# Antibody Fv variants against UPF0147 protein MMINT_16370

Target, UPF0147 protein MMINT_16370: MADNSNLKQIIDVLDQLADDTSVPRNIRRGANDAKDKLLKQDEALDVKAASAIFILDELANDPNIPLHGRTLIWNIISQLEMVK

Starting Fv, with heavy and light chains each numbered sequentially: VH: EVQLQESGPSLVKPSQTLSLTCSVTGDSITNRGWSWIRKFPGNKLEYMGYIFTLGFTDYHPSLKSRISITRDTSKNQYYLQLNSVTTEDTATYYCASRSLTVWGAGTTVTVSS VL: DIVLTQSPATLSVTPGDSVSLSCRASQSIGDKLHWYQQKSHESPRLLIKYASELFSGIPSRFSGSGSGTDFTLSINSVETEDFGMYFCQQNYDLPLTFGGGTKLEIK

The two are predicted to dock like this:
């Protein structure tokens, strides 16, 4: 069974990012998209994590993302890779 | 302007390893993720895998047991290794950027005895 | 895997005709559908991203529409340079998948 407390913490941070009005709208939408991948009930954790990382990797490279958002995203990516 | 160029052998024998290089100019390879795609005879395109900005990888499930994507940041290159090839791996191989907006010219690889 | 079904397989037209190419996804993918052109001996070229967003440098005679499962690429008044292969590609789930392509050829 995957570590649900770590996944919940990741989802909570994604929610915080999605609601952060200091972050551009496309980044907030992408955070929700990544969260939605992690919330799928019918997929294995490694598949969900890879899908979320794929979205988040593009967001981290967006030139308009502020530093705090980029830092959060890279931390989330690293955590997701570890739970795979 | 970002440019990608594939290089490697045009002919590989069955059971051998196919190794290709993508040389990237106009951007640092560490600034985004990069992919390998192939086009089979008959125009079918297949996403093979992806190396993320932080160096993690994801592979197509059908290739996962025999594919490896790596990079060398000092040369600004990334690589495809496909083990145990068969004639069904005959294709044109492309490297491309994360969003598939920039593609290399492609290199045709034939797997034949 | 998400299957993209393109139709027709081949479309024979005269320059000046207007055409529509279809791509149908096996499940809803929102707007995460891109269109590419590939001419003989060239690499694919992005035309439309996110179903309807014209990519920089692409002529305005190209347009895209649709969401969910049904998507259309339209070319208003086909020019001789437009003949070649057209592929749709979904960016919704890994593995990324492509449609089987539509060949646009001169009649």
């Amino acid at each position: 069974m995957a570590d649900n407390s770590n996944l919940k913490q990741i989802i909570d941070v994604l929610d915080q990012l999605a609601d952060d009005t200091s972050v551009p709208r496309n980044i907030r939408r992408g955070a929700n998209d990544a969260k939605d991948k992690l919330l799928k009930q019918d997929e294995a954790l490694d598949v969900k994590a890879a899908s979320a990382i794929f979205i988040l990797d593009e967001l981290a490279n967006d030139p308009n993302i502020p530093l705090h958002g980029r830092t959060l995203i890279w931390n989330i990516i690293s955590q997701l890779e570890m739970v795979k | 302007e970002v440019q990608l160029q594939e290089s490697g052998p045009s002919l590989v024998k069955p059971s051998q390893t196919l190794s290709l290089t993508c040389s990237v100019t106009g951007d640092s390879i560490t600034n985004r993720g990069w992919s390998w795609i192939r086009k089979f005879p008959g125009n079918k395109l297949e996403y093979m895998g992806y190396i993320f900005t932080l160096g993690f990888t994801d592979y197509h499930p059908s290739l996962k047991s025999r594919i490896s994507i790596t990079r060398d940041t000092s040369k600004n290159q990334y690589y495809l290794q496909l083990n145990s090839v068969t004639t069904e791996d005959t294709a044109t191989y492309y490297c491309a950027s994360r969003s598939l907006t920039v593609w290399g010219a492609g290199t045709t690889v034939t797997v034949s005895s | 895997d998400i299957v993209l079904t393109q139709s027709p397989a081949t479309l024979s037209v005269t320059p000046g005709d207007s055409v529509s190419l279809s791509c149908r996804a096996s499940q809803s993918i929102g707007d995460k559908l891109h269109w590419y052109q590939q001419k003989s001996h060239e690499s694919p070229r992005l035309l439309i991203k996110y179903a309807s967003e014209l990519f920089s440098g692409i002529p305005s005679r190209f347009s895209g529409s649709g969401s969910g499962t049904d998507f259309t690429l339209s070319i208003n008044s086909v020019e001789t340079e437009d003949f070649g292969m057209y592929f749709c590609q979904q960016n919704y789930d890994l593995p990324l998948t492509f449609g089987g392509g539509t060949k646009l050829e001169i009649k």

Every structure and outcome here comes from computational prediction, and no binding was measured.

## Heavy F52Y

Heavy F52, in CDR-H2, packs against target I53, F54 and D57. Swapping it for tyrosine leaves a binder predicted to be about as good, so the starting design remains the baseline. Y52 keeps those contacts, suggesting room for the hydroxyl, and heavy D58 gains a salt bridge to target K84.

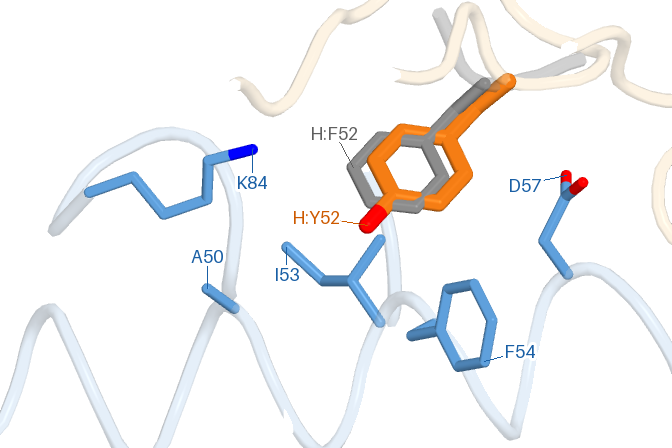
Heavy F52Y with target I53, F54, D57 and K84, showing the old side chain in gray, the new one in orange and target residues in blue. In every panel, a dashed line is a polar contact in that particular model; a bond that most other predictions lack is treated as absent in the text.

## Heavy F52H

Histidine replaces the same ring beside target I53, F54 and D57. In this variant, the predicted hold on the target is weaker. H52 still reaches I53 and D57 but loses F54, and its polar ring may suit these hydrophobic neighbors poorly.

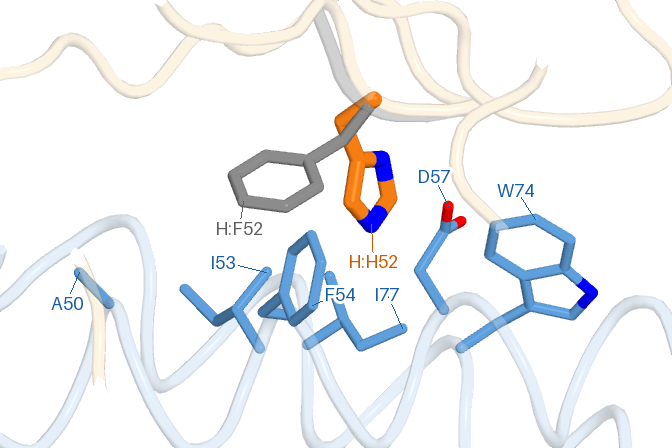
Heavy F52H with target I53, F54 and D57.

## Light N91W

Light N91, in CDR-L3, only grazes target F54. Against the baseline, N91W logs a far worse prediction. The complex cannot be modelled confidently, perhaps because tryptophan is too bulky for this spot.

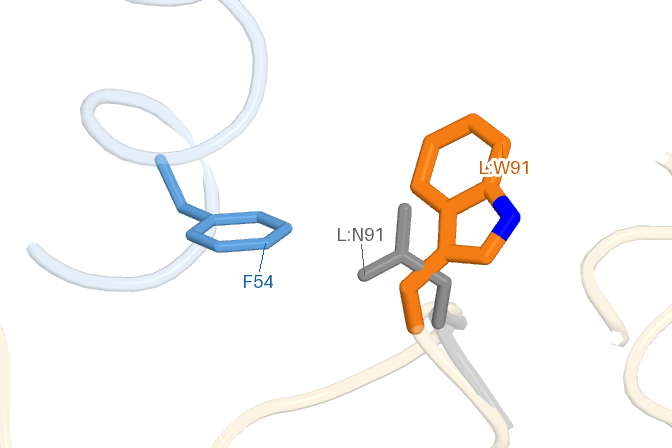
Light N91W beside target F54.

## Heavy T53Y

Heavy T53 hydrogen-bonds to target D57 and N61, with a backbone bond to D57 as well. T53Y is likely to be very detrimental to predicted binding. No reliable arrangement emerges; tyrosine probably cannot place its hydroxyl where the short threonine does.

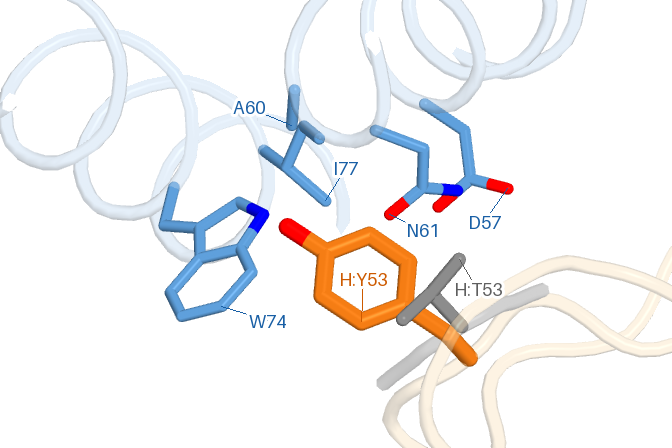
Heavy T53Y laid onto the earlier design's pose, with target D57 and N61.

## Heavy T53V and light Y50R

Valine replaces heavy T53, the partner of target D57 and N61, while arginine replaces light Y50, which brushes target E58. Together they leave a far weaker predicted binder, with no dependable placement. Valine has threonine's shape without its hydroxyl, so lost hydrogen bonds are a plausible cause, but the arginine could also be responsible.

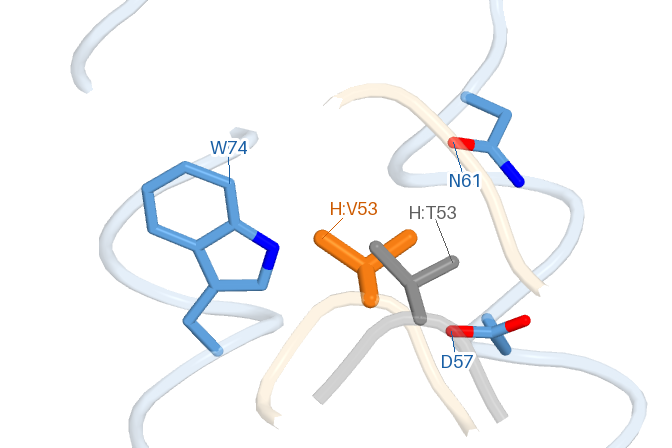
Heavy T53V with target D57, N61 and W74.

## Light Y50H

Light Y50, in CDR-L2, has only that marginal contact with target E58. With histidine here, the modelled hold is essentially unchanged, and the baseline stays. H50 makes no consistent target contact, suggesting the tyrosine contributes little.

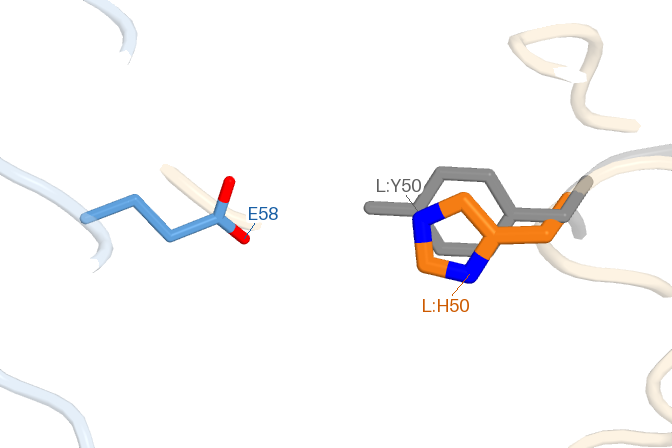
Light Y50H near target E58.

## Heavy Y50H and heavy L54W

Heavy Y50 lies against target F54 and hydrogen-bonds to D57, while heavy L54 touches target W74 and I77. The Y50H and L54W pair logs a far worse prediction than the baseline. The binder's position becomes uncertain. Shortening one contact residue or enlarging the other could disturb the fit, and this variant cannot separate the two.

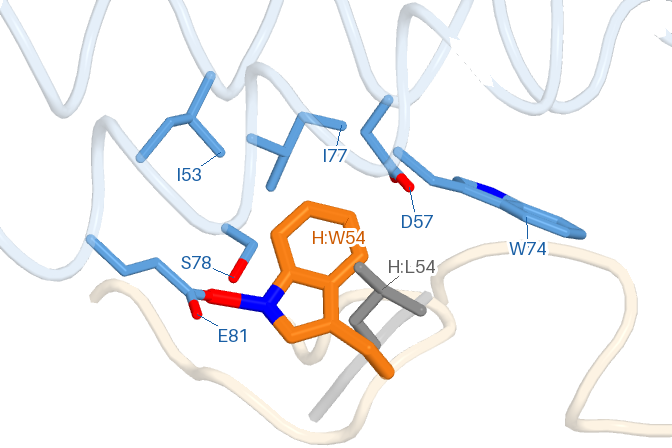
Heavy L54W with target W74, I77 and nearby residues.

## Light D93L

Light D93, in CDR-L3, forms salt bridges with target K37 and K40 but also sits near the like-charged E43. D93L is predicted to benefit binding and becomes the baseline.

L93 packs against all three residues. Light Y92 now rests on target K37, and light L94 gains packing and a backbone hydrogen bond with target S51, although heavy L54 loses target I77. Lysine and glutamate have nonpolar stems, and covering these while removing the repulsion may outweigh the lost salt bridges.

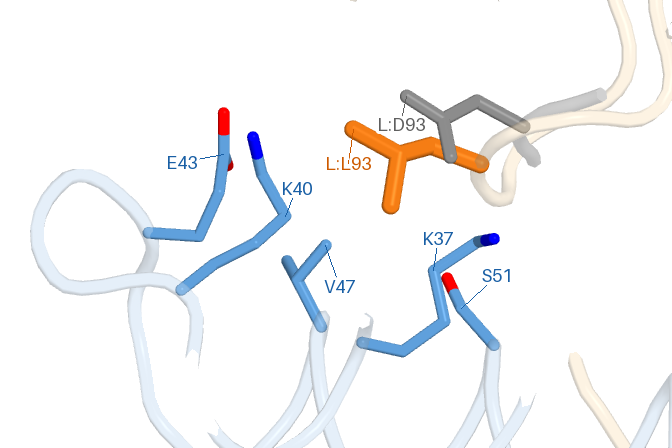
Light D93L with target K37, K40, E43 and S51.

## Heavy T101E

Heavy T101, in CDR-H3, has no persistent target contact. T101E leaves a stronger predicted binder and joins light D93L in the baseline. E101 makes no lasting contact either, though heavy L54 regains target I77. The contacts offer no clear explanation for the gain.

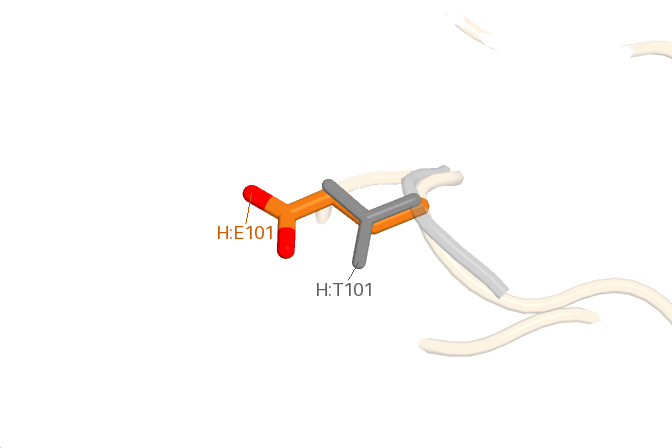
Heavy T101E, with no target residue close enough to draw.

## Light Y92L and light L96F

Light Y92 rests on target K37, and light L96 on target F54. In the variant with Y92L and L96F, the predicted hold is far weaker. No trustworthy complex results. Losing the ring over K37 or crowding F54 might be the cause, but neither swap is tested alone.

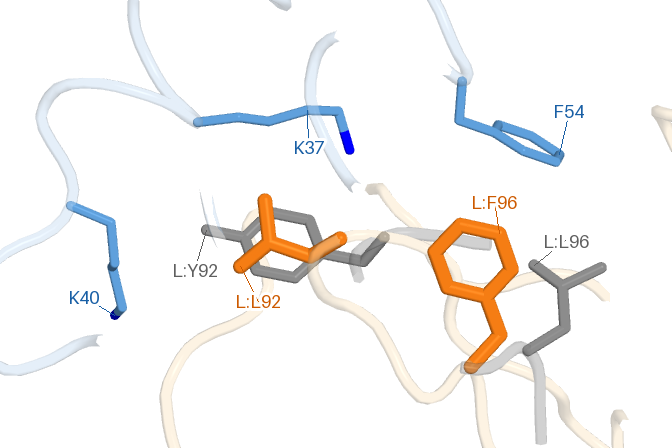
Light Y92L and L96F with target K37, K40 and F54.

## Heavy F52L

Leucine replaces heavy F52 against target I53, F54 and D57. Compared with the baseline, the prediction is far worse.

L52 keeps the same partners, and the changes fall elsewhere. Heavy L54 loses target I77, light N91 loses target F54, and heavy T57 loses its backbone bond to target K84. Heavy T53 gains packing on target W74, and light Y92 a backbone bond to target K37. The smaller side chain may shift how the binder sits in this background.

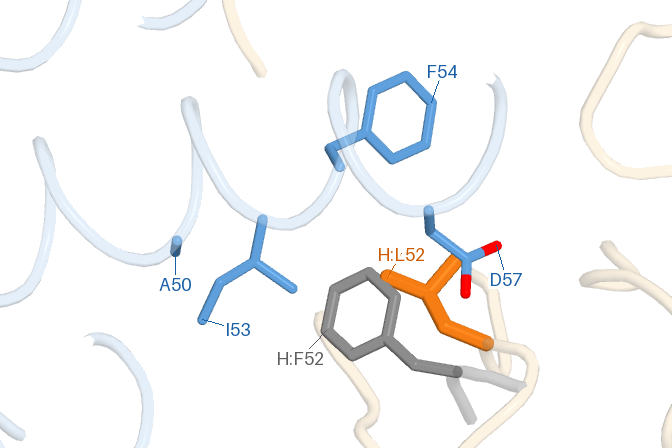
Heavy F52L with target I53, F54 and D57.

## Heavy F56H

Heavy F56, in CDR-H2, covers target I77, S78 and E81. F56H is expected to be detrimental to binding. H56 retains only E81, suggesting that a smaller, polar ring cannot cover this stretch of helix.

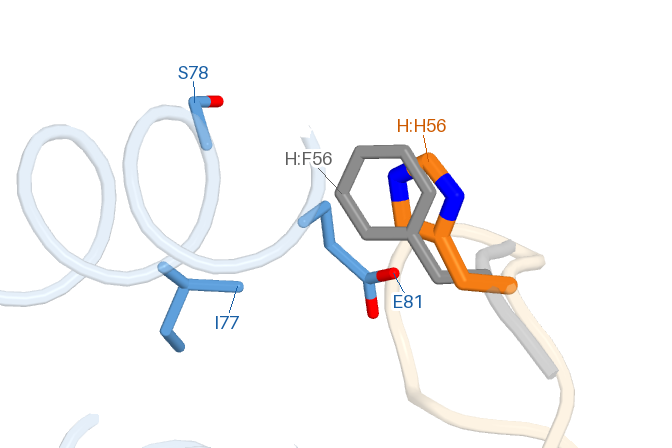
Heavy F56H with target I77, S78 and E81.

## Heavy G33R and heavy Y50W

Heavy G33, in CDR-H1, scarcely reaches target D57, and heavy Y50 lies against target F54. G33R with Y50W leaves a weaker predicted binder.

W50 keeps the F54 contact. R33 packs on target F54, hydrogen-bonds to its backbone and forms a salt bridge with target E58, while heavy D58 pairs with target K84. However, heavy R98 loses its packing on F54 and E58 and its bridge to E58. The arginines seem to compete for one site, though W50 may share the blame.

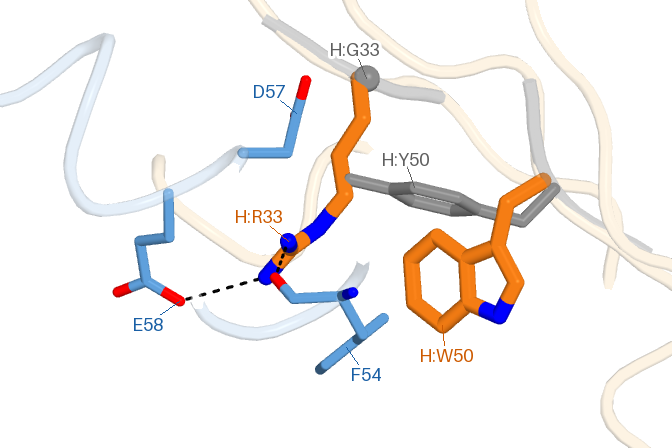
Heavy G33R and Y50W with target F54, D57 and E58.

## Heavy F56L

Leucine replaces heavy F56 over target I77, S78 and E81. The modelled hold on the target weakens. Like histidine, L56 keeps only E81. Heavy L54 also loses target I77, and heavy N31 its backbone bond to target N61. Hydrophobicity alone seems insufficient, and the broad phenyl ring probably matters.

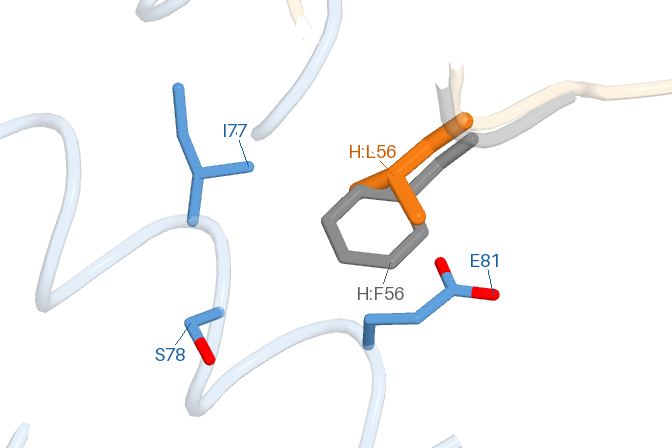
Heavy F56L with target I77, S78 and E81.

## Heavy F52L and heavy R98T

Heavy F52 touches target I53, F54 and D57. Heavy R98, in CDR-H3, packs on target F54 and E58, hydrogen-bonds to the F54 backbone and forms a salt bridge with E58. F52L with R98T logs a better prediction than the baseline, and both swaps carry forward.

L52 touches I53 and D57, while T98 keeps only the F54 packing. Heavy D58 bridges to target K84, light Y92 gains a backbone bond to target K37, and light L93 reaches target V47. Heavy L54 loses target I77, and light N91 and L94 lose target F54.

F52L alone fares far worse on the same baseline, so R98T accounts for the difference, either by itself or in partnership with leucine. Removing the long arginine may let the binder settle differently.

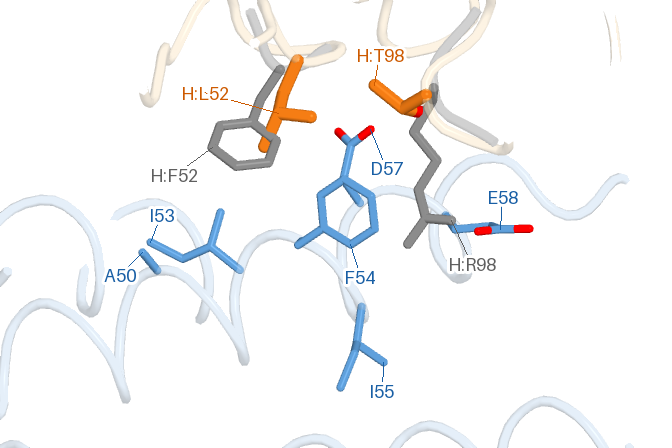
Heavy F52L and R98T with target I53, F54, D57 and E58.

## Light Y92E

Light Y92 packs against target K37 and bonds to it through the backbone. Y92E is likely detrimental to predicted binding. E92 keeps the backbone bond and adds salt bridges to target K37 and K40, and heavy L52 reaches target F54. However, the K37 packing disappears, light L93 loses target K40 and E43, and the bridge from heavy D58 to target K84 breaks. Exposed charge pairs seem a poor trade for packing here.

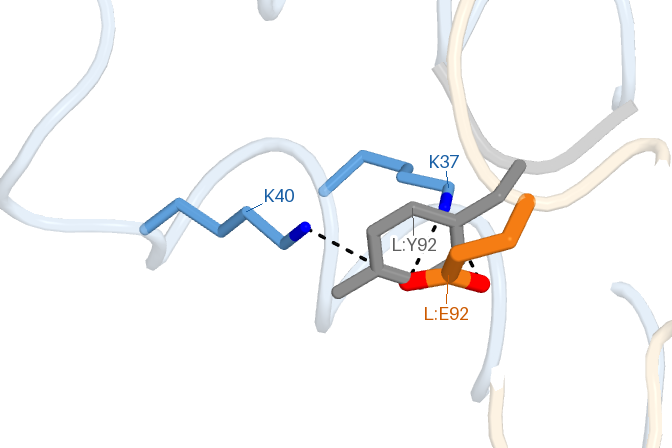
Light Y92E with target K37 and K40.

## Heavy N31S

Heavy N31, in CDR-H1, now only skims target N61. N31S leaves a roughly equal predicted binder and is not kept. S31 makes a backbone hydrogen bond to N61, which probably depends little on the side chain.

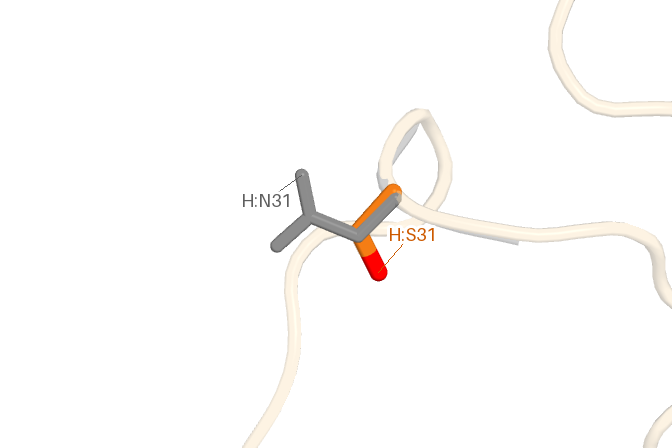
Heavy N31S, with no target residue near enough to be shown.

## What this target wants

The best design carries light D93L and heavy T101E, F52L and R98T. Its interface is modelled confidently, and it is predicted to bind far better than the start.

Final Fv: VH: EVQLQESGPSLVKPSQTLSLTCSVTGDSITNRGWSWIRKFPGNKLEYMGYILTLGFTDYHPSLKSRISITRDTSKNQYYLQLNSVTTEDTATYYCASTSLEVWGAGTTVTVSS VL: DIVLTQSPATLSVTPGDSVSLSCRASQSIGDKLHWYQQKSHESPRLLIKYASELFSGIPSRFSGSGSGTDFTLSINSVETEDFGMYFCQQNYLLPLTFGGGTKLEIK

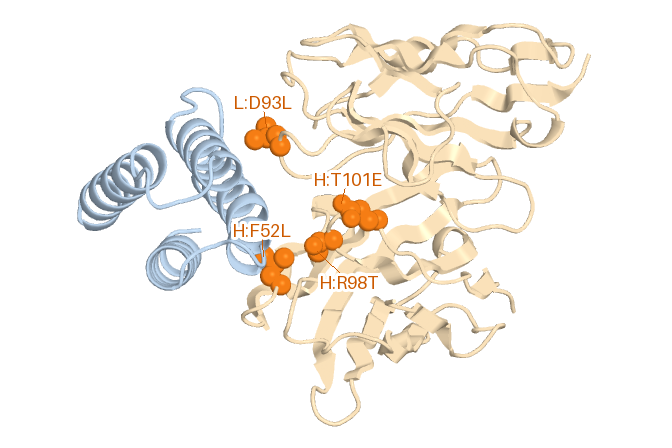
The final complex, with the target in pale blue, the binder in pale orange and side chains that differ from the start as orange spheres.

The predictions favor close packing around target F54, supplied by heavy Y50, heavy T98 and light L96. In CDR-H2, they favor the small hydroxyl-bearing heavy T53 for target D57 and N61, and the phenyl ring of heavy F56 over target I77 and E81. Heavy L54 covers target W74, while heavy T57 and D58 hold target K84. Heavy position 52 depends on context: phenylalanine or tyrosine serves alongside R98, while leucine is favored only with T98.

Around target K37, K40 and E43, the predictions prefer packing from light Y92 and L93 to acidic side chains. Light L94 adds target A50 and S51, and light K32 pairs with target D33. Heavy E101 is favored for unclear reasons, despite ending up near the like-charged target E58.

The models argue against bulky rings at light 91 or heavy 53, histidine at heavy 52, smaller side chains at heavy 56, and choosing a swap merely because it adds a salt bridge.